User: The target is the PX domain of rat sorting nexin-17: MHFSIPETESRSGDSGGSTYVAYNIHVNGVLHCRVRYSQLLGLHEQLRKEYGANVLPAFPPKKLFSLTPAEVEQRREQLEKYMQAVRQDPLLGSSETFNSFLRRAQQET

The starting binder is an antibody Fv: VH: QVQLVQSGAEVKKPGASVKVSCKAFGYTFTSDLIHWVRQAPGQGLEWVGWIFPLIGFARYAQKFQGRVTMTRDTSISTAYMELSRLRSDDTAVYYCARLADVTLLLIDSWGQGTMVTVSS VL: DIQMTQSPSSVSASVGDRVTIACQASQYIKNNLNWYQQRPGKAPQLLIYKASSLQSGVPSRFSGSGSGTDFTLTINSLQPEDFATYYCQQLGRLPFTFGGGTKLEIK

This is the structural model for those sequences.
């Protein structure tokens, strides 16, 4: 099973006006789900709570300001590496937290 | 025909470092974790850590944190474990092993082992 | 760290005997436990993964059972090639600790 985030999309919020970046997660080359940074941050924080900070791969930091296109690309790459590392970790990749996150994200996409 | 071939035996003095290599054959090197496990003479097995060769990400047992570094060279399908500030109780056979399926915990292929002897 | 208590530390048995080896984890690990065989001077070899699943090529006289904290490796009808040292390993929490081993010797 191979995870990648080959692309991002700018999307509008349904509730009126703000835009956000969606990260398109592919599994074995097939689109599985679209998620935003805050959803992946939520996954990270839940895994950190359950397994401890020393077990987790590095997660890209929040930013106070809107990201430039270059910063979006840097974050996409960091999130891709994060997801690949989590998937291959014997503890994290088999956890209910990780697998339920993927299932919910797929259903919402 | 998965095979892991390790570097030869090493004799080191206390305070030195050692770097053991593990060359992989018969599978896509970047796709599977490499675990490192050691065994002191006459003793049991002790987990040292693992590396994910695709991105070079590694995890170590806490007791080795700060002394062990796991790296790889994907161009020659080789994983490395370096242990620094060696002590006599680091004398052991060091094994690499492939985790073929993280969901099934299939640690199914082991290197032949590398004896590292630390003596004055 | 999760401590893995393996018992007995050694056992003497005859060809044809049934042998049971126990492994107890200090914390709940679900079924995240592997069993290995190690012959003298050789690398360990996987026998059982995920507590009860038999690795490809391993004879059916080997079986594993248990979950949670208490696990058992059973060898039915011992053969001459089964005299070796056996280890359990938990993969439920870092570090992935091994049991102390059980040396199976010919009587």
């Amino acid at each position: 099973m191979h995870f990648s985030i080959p692309e991002t999309e700018s999307r509008s919020g349904d509730s009126g006006g703000s835009t956000y970046v969606a990260y398109n997660i592919h599994v074995n080359g097939v689109l599985h789900c679209r998620v935003r940074y805050s959803q992946l941050l939520g996954l990270h924080e839940q895994l950190r709570k359950e397994y401890g900070a020393n077990v987790l791969p590095a997660f890209p930091p929040k930013k106070l300001f809107s990201l430039t296109p270059a910063e979006v690309e840097q974050r996409r790459e960091q999130l891709e590496k994060y997801m690949q590392a989590v998937r291959q970790d014997p503890l994290l990749g088999s956890s209910e937290t990780f697998n339920s996150f993927l299932r919910r994200a797929q259903q919402e996409t | 025909q998965v095979q892991l071939v390790q570097s030869g035996a090493e004799v080191k003095k206390p305070g030195a470092s050692v770097k053991v290599s593990c060359k992989a054959f018969g599978y896509t090197f970047t796709s599977d974790l490499i675990h490192w496990v050691r065994q002191a003479p006459g003793q049991g097995l002790e987990w040292v850590g693992w590396i994910f060769p695709l991105i070079g990400f590694a995890r170590y047992a806490q007791k080795f944190q700060g002394r062990v570094t796991m790296t790889r060279d994907t161009s020659i399908s080789t994983a490395y474990m370096e242990l620094s500030r060696l002590r006599s109780d680091d004398t052991a056979v060091y094994y690499c092993a492939r985790l073929a399926d993280v969901t099934l915990l299939l640690i199914d292929s082991w290197g032949q082992g590398t004896m590292v002897t630390v003596s004055s | 760290d999760i401590q893995m208590t393996q018992s007995p530390s050694s056992v003497s048995a005859s060809v044809g005997d049934r042998v049971t080896i126990a492994c107890q984890a200090s914390q709940y690990i679900k079924n995240n436990l592997n069993w290995y065989q190690q012959r003298p001077g050789k690398a360990p070899q996987l026998l059982i993964y995920k507590a009860s699943s038999l690795q490809s090529g391993v004879p059916s006289r080997f079986s594993g059972s248990g979950s949670g904290t208490d696990f058992t490796l059973t060898i039915n009808s011992l053969q001459p090639e089964d005299f070796a040292t056996y280890y359990c390993q938990q993969l439920g929490r870092l570090p992935f600790t091994f049991g102390g081993g059980t040396k199976l010797e010919i009587k």

Which part of the target matters here?

Expert: The site takes in the target's helix from Lys81 to Gln88, the following loop from Asp89 to Ser94, the stretch from Asn54 to Pro57, and His2 on a strand. All structures and outcomes here are computed, not measured. H: and L: mark the binder's heavy and light chains, and numbering runs sequentially along each chain.

User: Does changing H:phenylalanine 57 to aspartate leave less affinity than the starting design has?

Expert: Yes, it is predicted to retain less. This CDR-H2 position trades an aromatic ring for a short, charged side chain that is costly to bury. That may be the reason, but neither design is placed reliably on the target, so no contact confirms it.

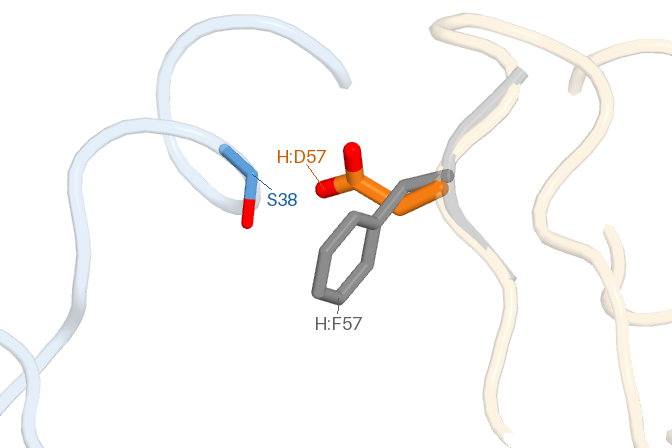
H:phenylalanine 57 to aspartate, with the old binder laid onto the new pose, the old side chain gray, the new one orange and the target's Ser38 blue. Dashes in these pictures mark polar contacts in a single prediction; only those that persist from model to model count as bonds in the text.

User: With H:serine 31 to glycine and H:leucine 105 to serine together, is the binder stronger or weaker than the best design so far?

Expert: Weaker, by prediction. CDR-H1 loses a small polar side chain and CDR-H3 a hydrophobic one. The binding geometry is uncertain before and after, and this pair alone cannot show which change is responsible.

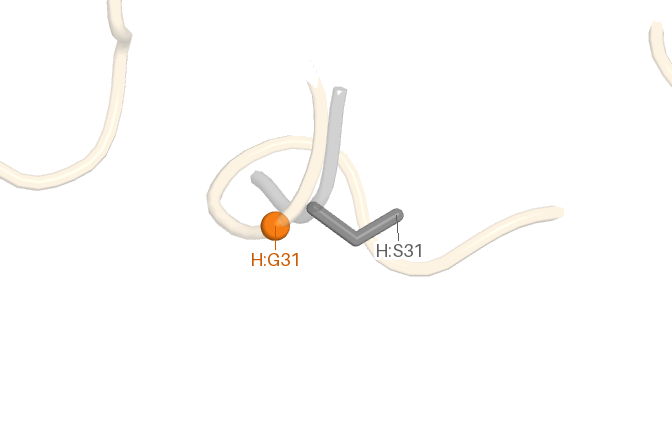
H:serine 31 to glycine, with no target residue near enough to draw.

User: Is H:aspartate 32 to asparagine bad news for binding?

Expert: No, the prediction is about neutral. The CDR-H1 side chain keeps its shape and loses its charge, which suggests the charge matters little here, though there are no dependable contacts to check. The starting design stays.

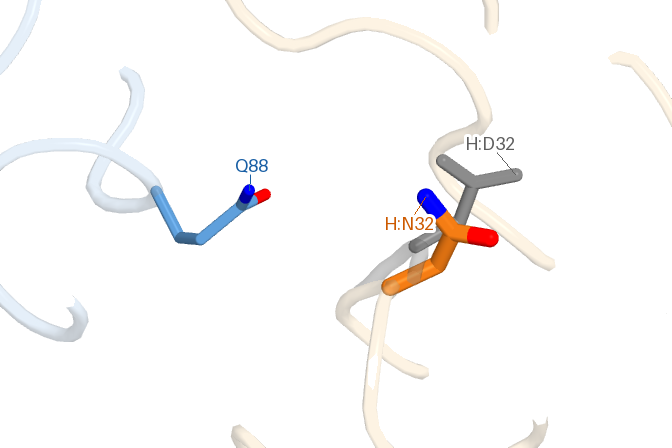
H:aspartate 32 to asparagine, shown with the target's Gln88.

User: Should I expect H:tryptophan 50 to arginine to leave binding intact, or alter it?

Expert: Expect it to alter binding for the worse. A broad, rigid ring system in CDR-H2 gives way to a flexible, positive side chain. Lost packing surface is a plausible cause, although neither complex is defined well enough to show it.

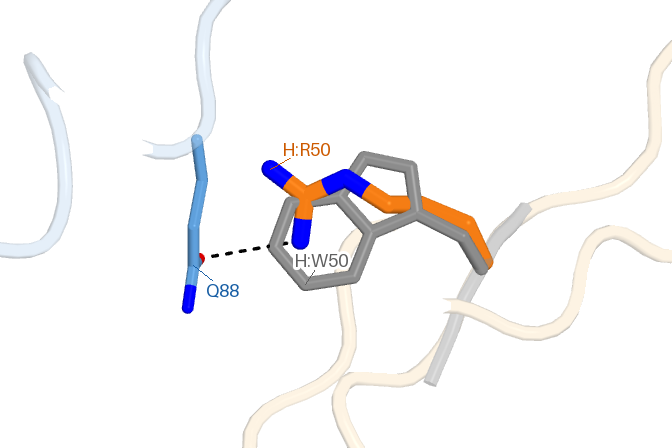
H:tryptophan 50 to arginine and the target's Gln88, with the old binder overlaid on the new pose.

User: What happens when the binder carries both H:tryptophan 50 to tyrosine and H:phenylalanine 52 to tyrosine?

Expert: Binding is predicted to deteriorate. Both CDR-H2 positions stay aromatic, but the first shrinks and the second gains a hydroxyl. Having a ring is apparently not enough at one or both, and the uncertain structures cannot say which.

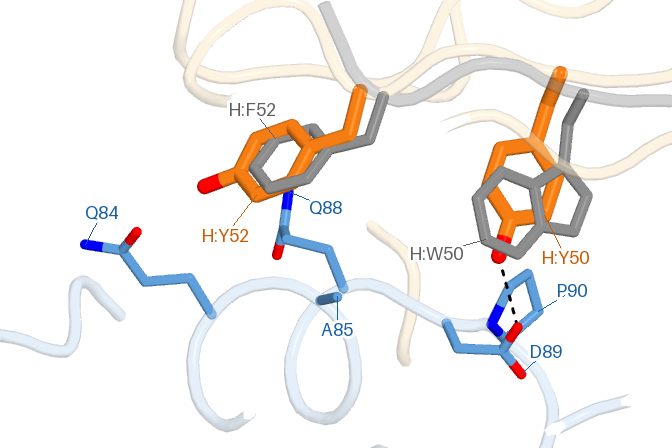
H:tryptophan 50 to tyrosine and H:phenylalanine 52 to tyrosine, with the target's Gln84, Ala85, Gln88, Asp89 and Pro90.

User: Does the design with H:arginine 59 to methionine retain less affinity than the best design so far?

Expert: Yes, its predicted affinity is lower. Methionine keeps much of the length of this CDR-H2 arginine but has no charge and donates no side-chain hydrogen bonds. The polar tip may matter, an inference from chemistry alone.

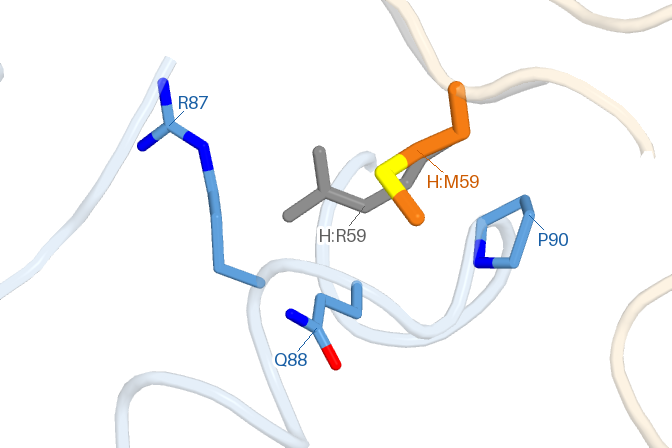
H:arginine 59 to methionine and the target's Arg87, Gln88 and Pro90, with the old binder superposed on the new pose.

User: Which better describes H:phenylalanine 52 to asparagine, a stronger binder or a weaker one?

Expert: A weaker one, as modelled. A small amide offers much less nonpolar surface than a phenyl ring. This CDR-H2 position may need that surface, but no trustworthy contacts accompany the result.

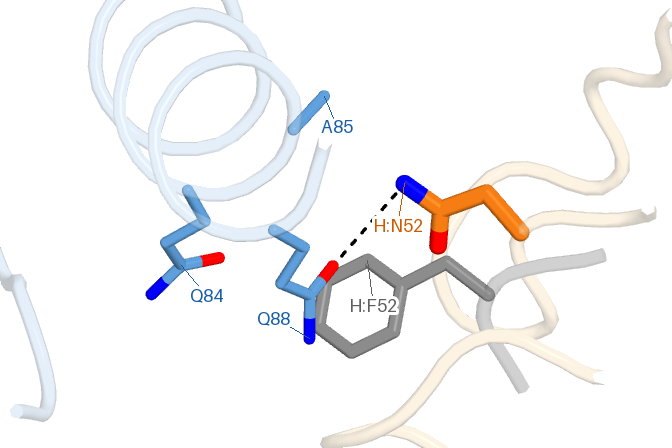
H:phenylalanine 52 to asparagine, with the target's Gln84, Ala85 and Gln88.

User: Is H:arginine 59 to valine bad news?

Expert: Yes, predicted binding suffers. Valine is short and branched, giving up reach as well as charge. The placement remains unsettled, but since the longer methionine also falls behind, the missing guanidinium group is a likely common cause.

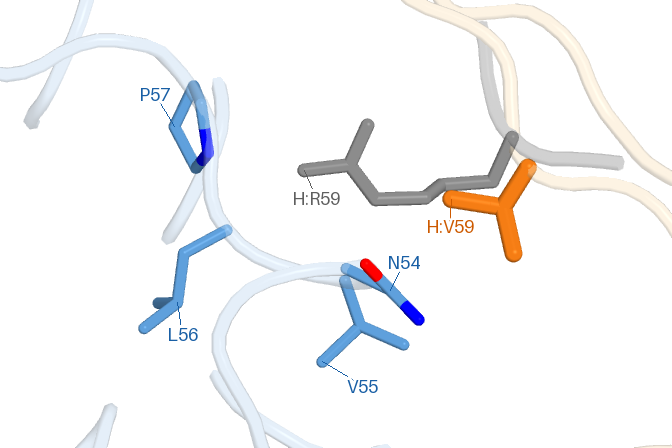
H:arginine 59 to valine, with the target's Asn54, Val55, Leu56 and Pro57.

User: Should I expect H:arginine 59 to phenylalanine, together with H:leucine 105 to serine, to leave binding intact?

Expert: No, expect it to worsen. CDR-H2 swaps a charge for a ring while CDR-H3 loses hydrophobic bulk. This fits the other replacements of H:Arg59, but with two changes and no clear interface, neither can take the blame alone.

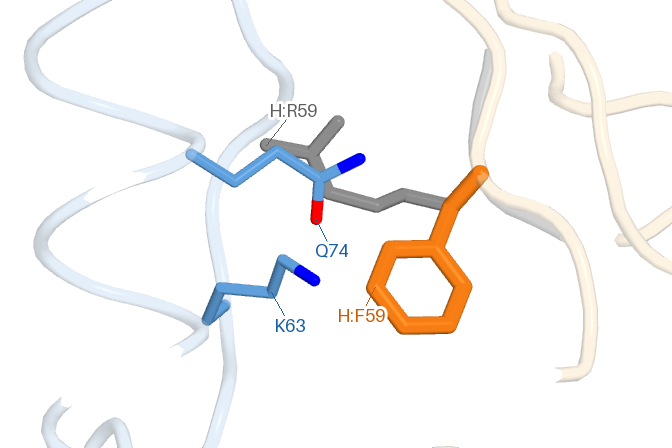
H:arginine 59 to phenylalanine and the target's Lys63 and Gln74, with the old binder laid over the new pose.

User: What happens to binding with H:leucine 54 to glutamine?

Expert: It deteriorates in the prediction. Glutamine is similar in size but polar, so this part of CDR-H2 may prefer a hydrophobic side chain. The structures are too uncertain to name a partner on the target.

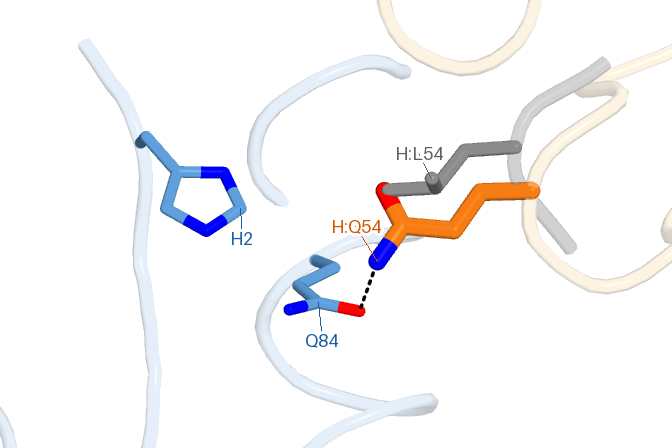
H:leucine 54 to glutamine, with the target's His2 and Gln84.

User: Does H:serine 31 to glycine on its own leave less affinity?

Expert: No, predicted affinity is about the same, and the starting design stays. There are still no reliable contacts, but the serine seems dispensable. That points to H:leucine 105 to serine as the likelier cause of the loss when the two are paired.

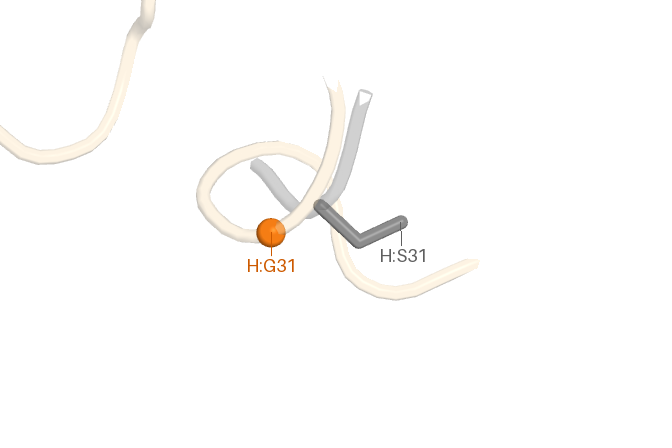
H:serine 31 to glycine alone, with no target residue within drawing range.

User: Does H:phenylalanine 52 to tryptophan make a stronger binder or a weaker one?

Expert: A weaker one, by prediction. Both the larger tryptophan and the smaller, polar asparagine trail phenylalanine. That suggests a preference for its particular size and shape, though the fit cannot be read from these ill-defined complexes.

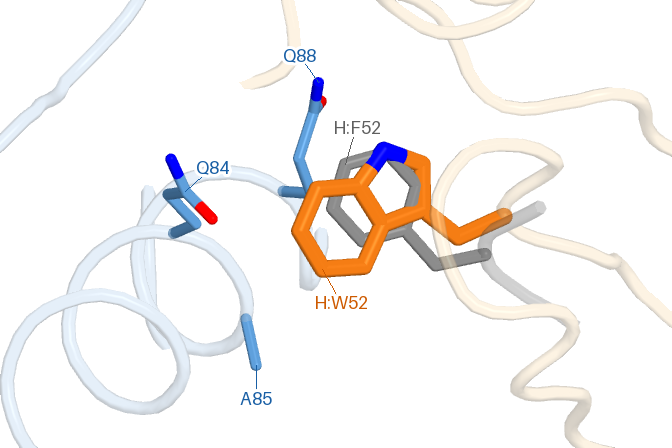
H:phenylalanine 52 to tryptophan, with the target's Gln84, Ala85 and Gln88.

User: Is H:leucine 33 to asparagine bad news for binding?

Expert: No, good news: predicted binding rises sharply, and this becomes the best design so far. With leucine at this CDR-H1 position, the binder has no settled placement. H:Asn33 hydrogen bonds to both the backbone and the side chain of the target's Gln88. Asparagine is close to leucine in shape, but its amide can both donate and accept hydrogen bonds, which probably anchors the loop at the end of the target's helix.

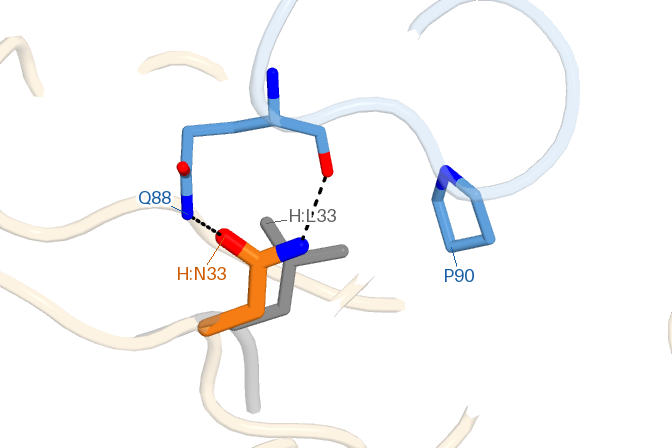
H:leucine 33 to asparagine, with the target's Gln88 and Pro90.

User: From there, should I expect H:asparagine 33 to aspartate to leave binding intact, or alter it?

Expert: Expect it to get worse. H:Asp33 keeps a hydrogen bond to the side chain of the target's Gln88 but loses the one to its backbone, plausibly because a carboxylate cannot donate. Elsewhere, H:Val102 comes to rest against the target's Gly93, but H:Ile55 loses its packing with the target's Gln84, and H:Arg59 its hydrogen bond to the backbone of the target's Asn54. H:Asn33 stays.

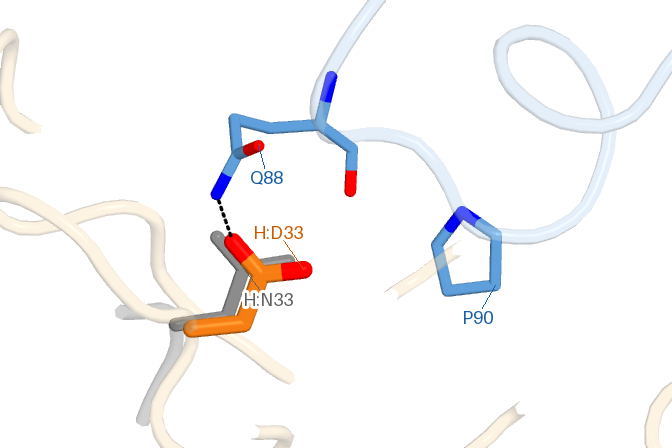
H:asparagine 33 to aspartate, with the target's Gln88 and Pro90.

User: What happens when the binder carries H:aspartate 32 to asparagine plus H:threonine 103 to aspartate?

Expert: Predicted binding improves slightly, and both changes carry forward. H:Asp32 only grazes the target's Gln88, and H:Asn32 makes no lasting contact. In CDR-H3, H:Thr103 just brushes the target's Ser94, whereas H:Asp103 forms a salt bridge with the target's Arg87. That charge pair is a plausible source of the gain, since the change at position 32 is about neutral alone. However, that comparison uses the starting design, and no design isolates H:Asp103.

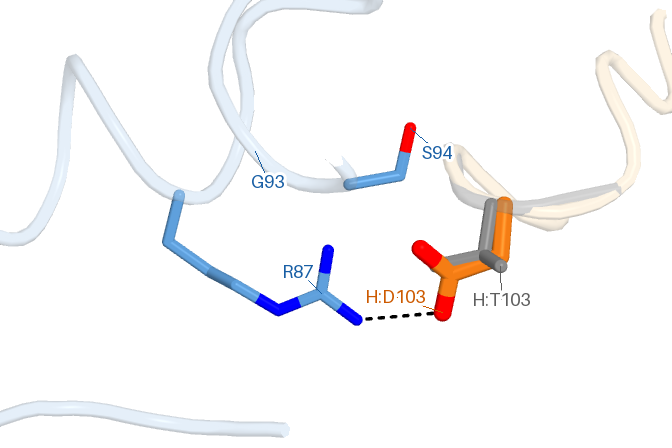
H:threonine 103 to aspartate, with the target's Arg87, Gly93 and Ser94.

User: Does L:leucine 94 to tyrosine leave less affinity than the best design so far?

Expert: No, it is predicted to hold slightly more, and the change is kept. In CDR-L3, L:Leu94 lies against the target's Leu91. L:Tyr94 preserves that contact, also reaches the target's Val55 and Asp89, and hydrogen bonds to that aspartate. H:Arg59 gains a salt bridge with the same residue. A ring tipped with a hydroxyl seems to suit this patch, where hydrophobic side chains sit beside an acid.

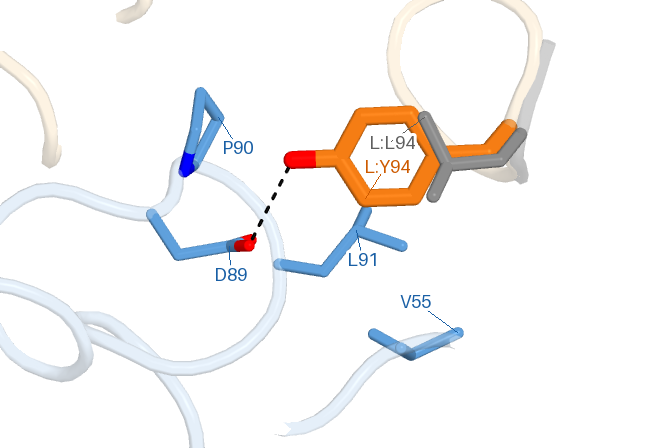
L:leucine 94 to tyrosine, with the target's Val55, Asp89, Pro90 and Leu91.

User: Which design is best overall?

Expert: The one carrying H:Asn32, H:Asn33, H:Asp103 and L:Tyr94. It is predicted to bind far better than the start, with a confidently modelled interface.

Its sequence is: VH: QVQLVQSGAEVKKPGASVKVSCKAFGYTFTSNNIHWVRQAPGQGLEWVGWIFPLIGFARYAQKFQGRVTMTRDTSISTAYMELSRLRSDDTAVYYCARLADVDLLLIDSWGQGTMVTVSS VL: DIQMTQSPSSVSASVGDRVTIACQASQYIKNNLNWYQQRPGKAPQLLIYKASSLQSGVPSRFSGSGSGTDFTLTINSLQPEDFATYYCQQLGRYPFTFGGGTKLEIK

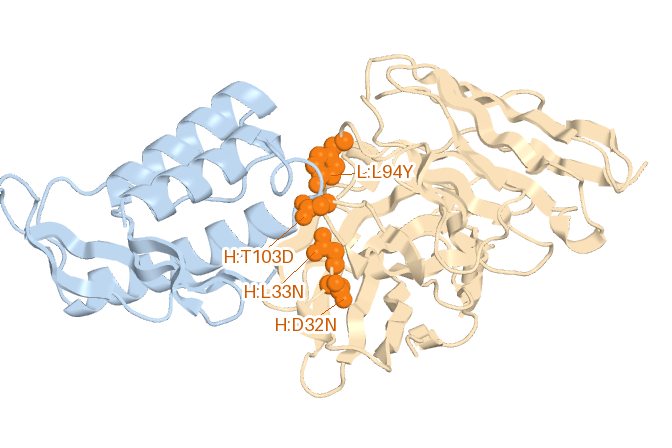
The whole final complex, with the target pale blue, the binder pale orange and side chains that differ from the start as orange spheres.

User: So what does this target want from a binder?

Expert: The predictions favor, above all, a small amide at H:33 that hydrogen bonds to both the backbone and side chain of the target's Gln88.

Around it they favor aromatic and aliphatic side chains. Along the target's helix, H:Phe52 covers Gln84 and Gln88, H:Leu54 meets Gln84, H:Ile55 lies across Lys81, Gln84 and Ala85, and H:Val102 rests on Gln88. H:Phe57 spans the target's Pro57 and Ala85. On the target's loop, H:Trp50 sits against Asp89 and Pro90, and L:Phe96 against Pro90 and Leu91.

They also favor partners for the target's charges. H:Arg59 pairs with the target's Asp89 and hydrogen bonds to its backbone at Asn54 and Val55. L:Tyr94 offers that same aspartate a hydroxyl, and H:Asp103 pairs with the target's Arg87, though these two accompany only slight gains.

They disfavor leucine or aspartate at H:33, arginine at H:50, asparagine or tryptophan at H:52, glutamine at H:54, aspartate at H:57 and nonpolar replacements at H:59. Serine at H:105 is probably unfavorable too, for reasons the contacts do not explain.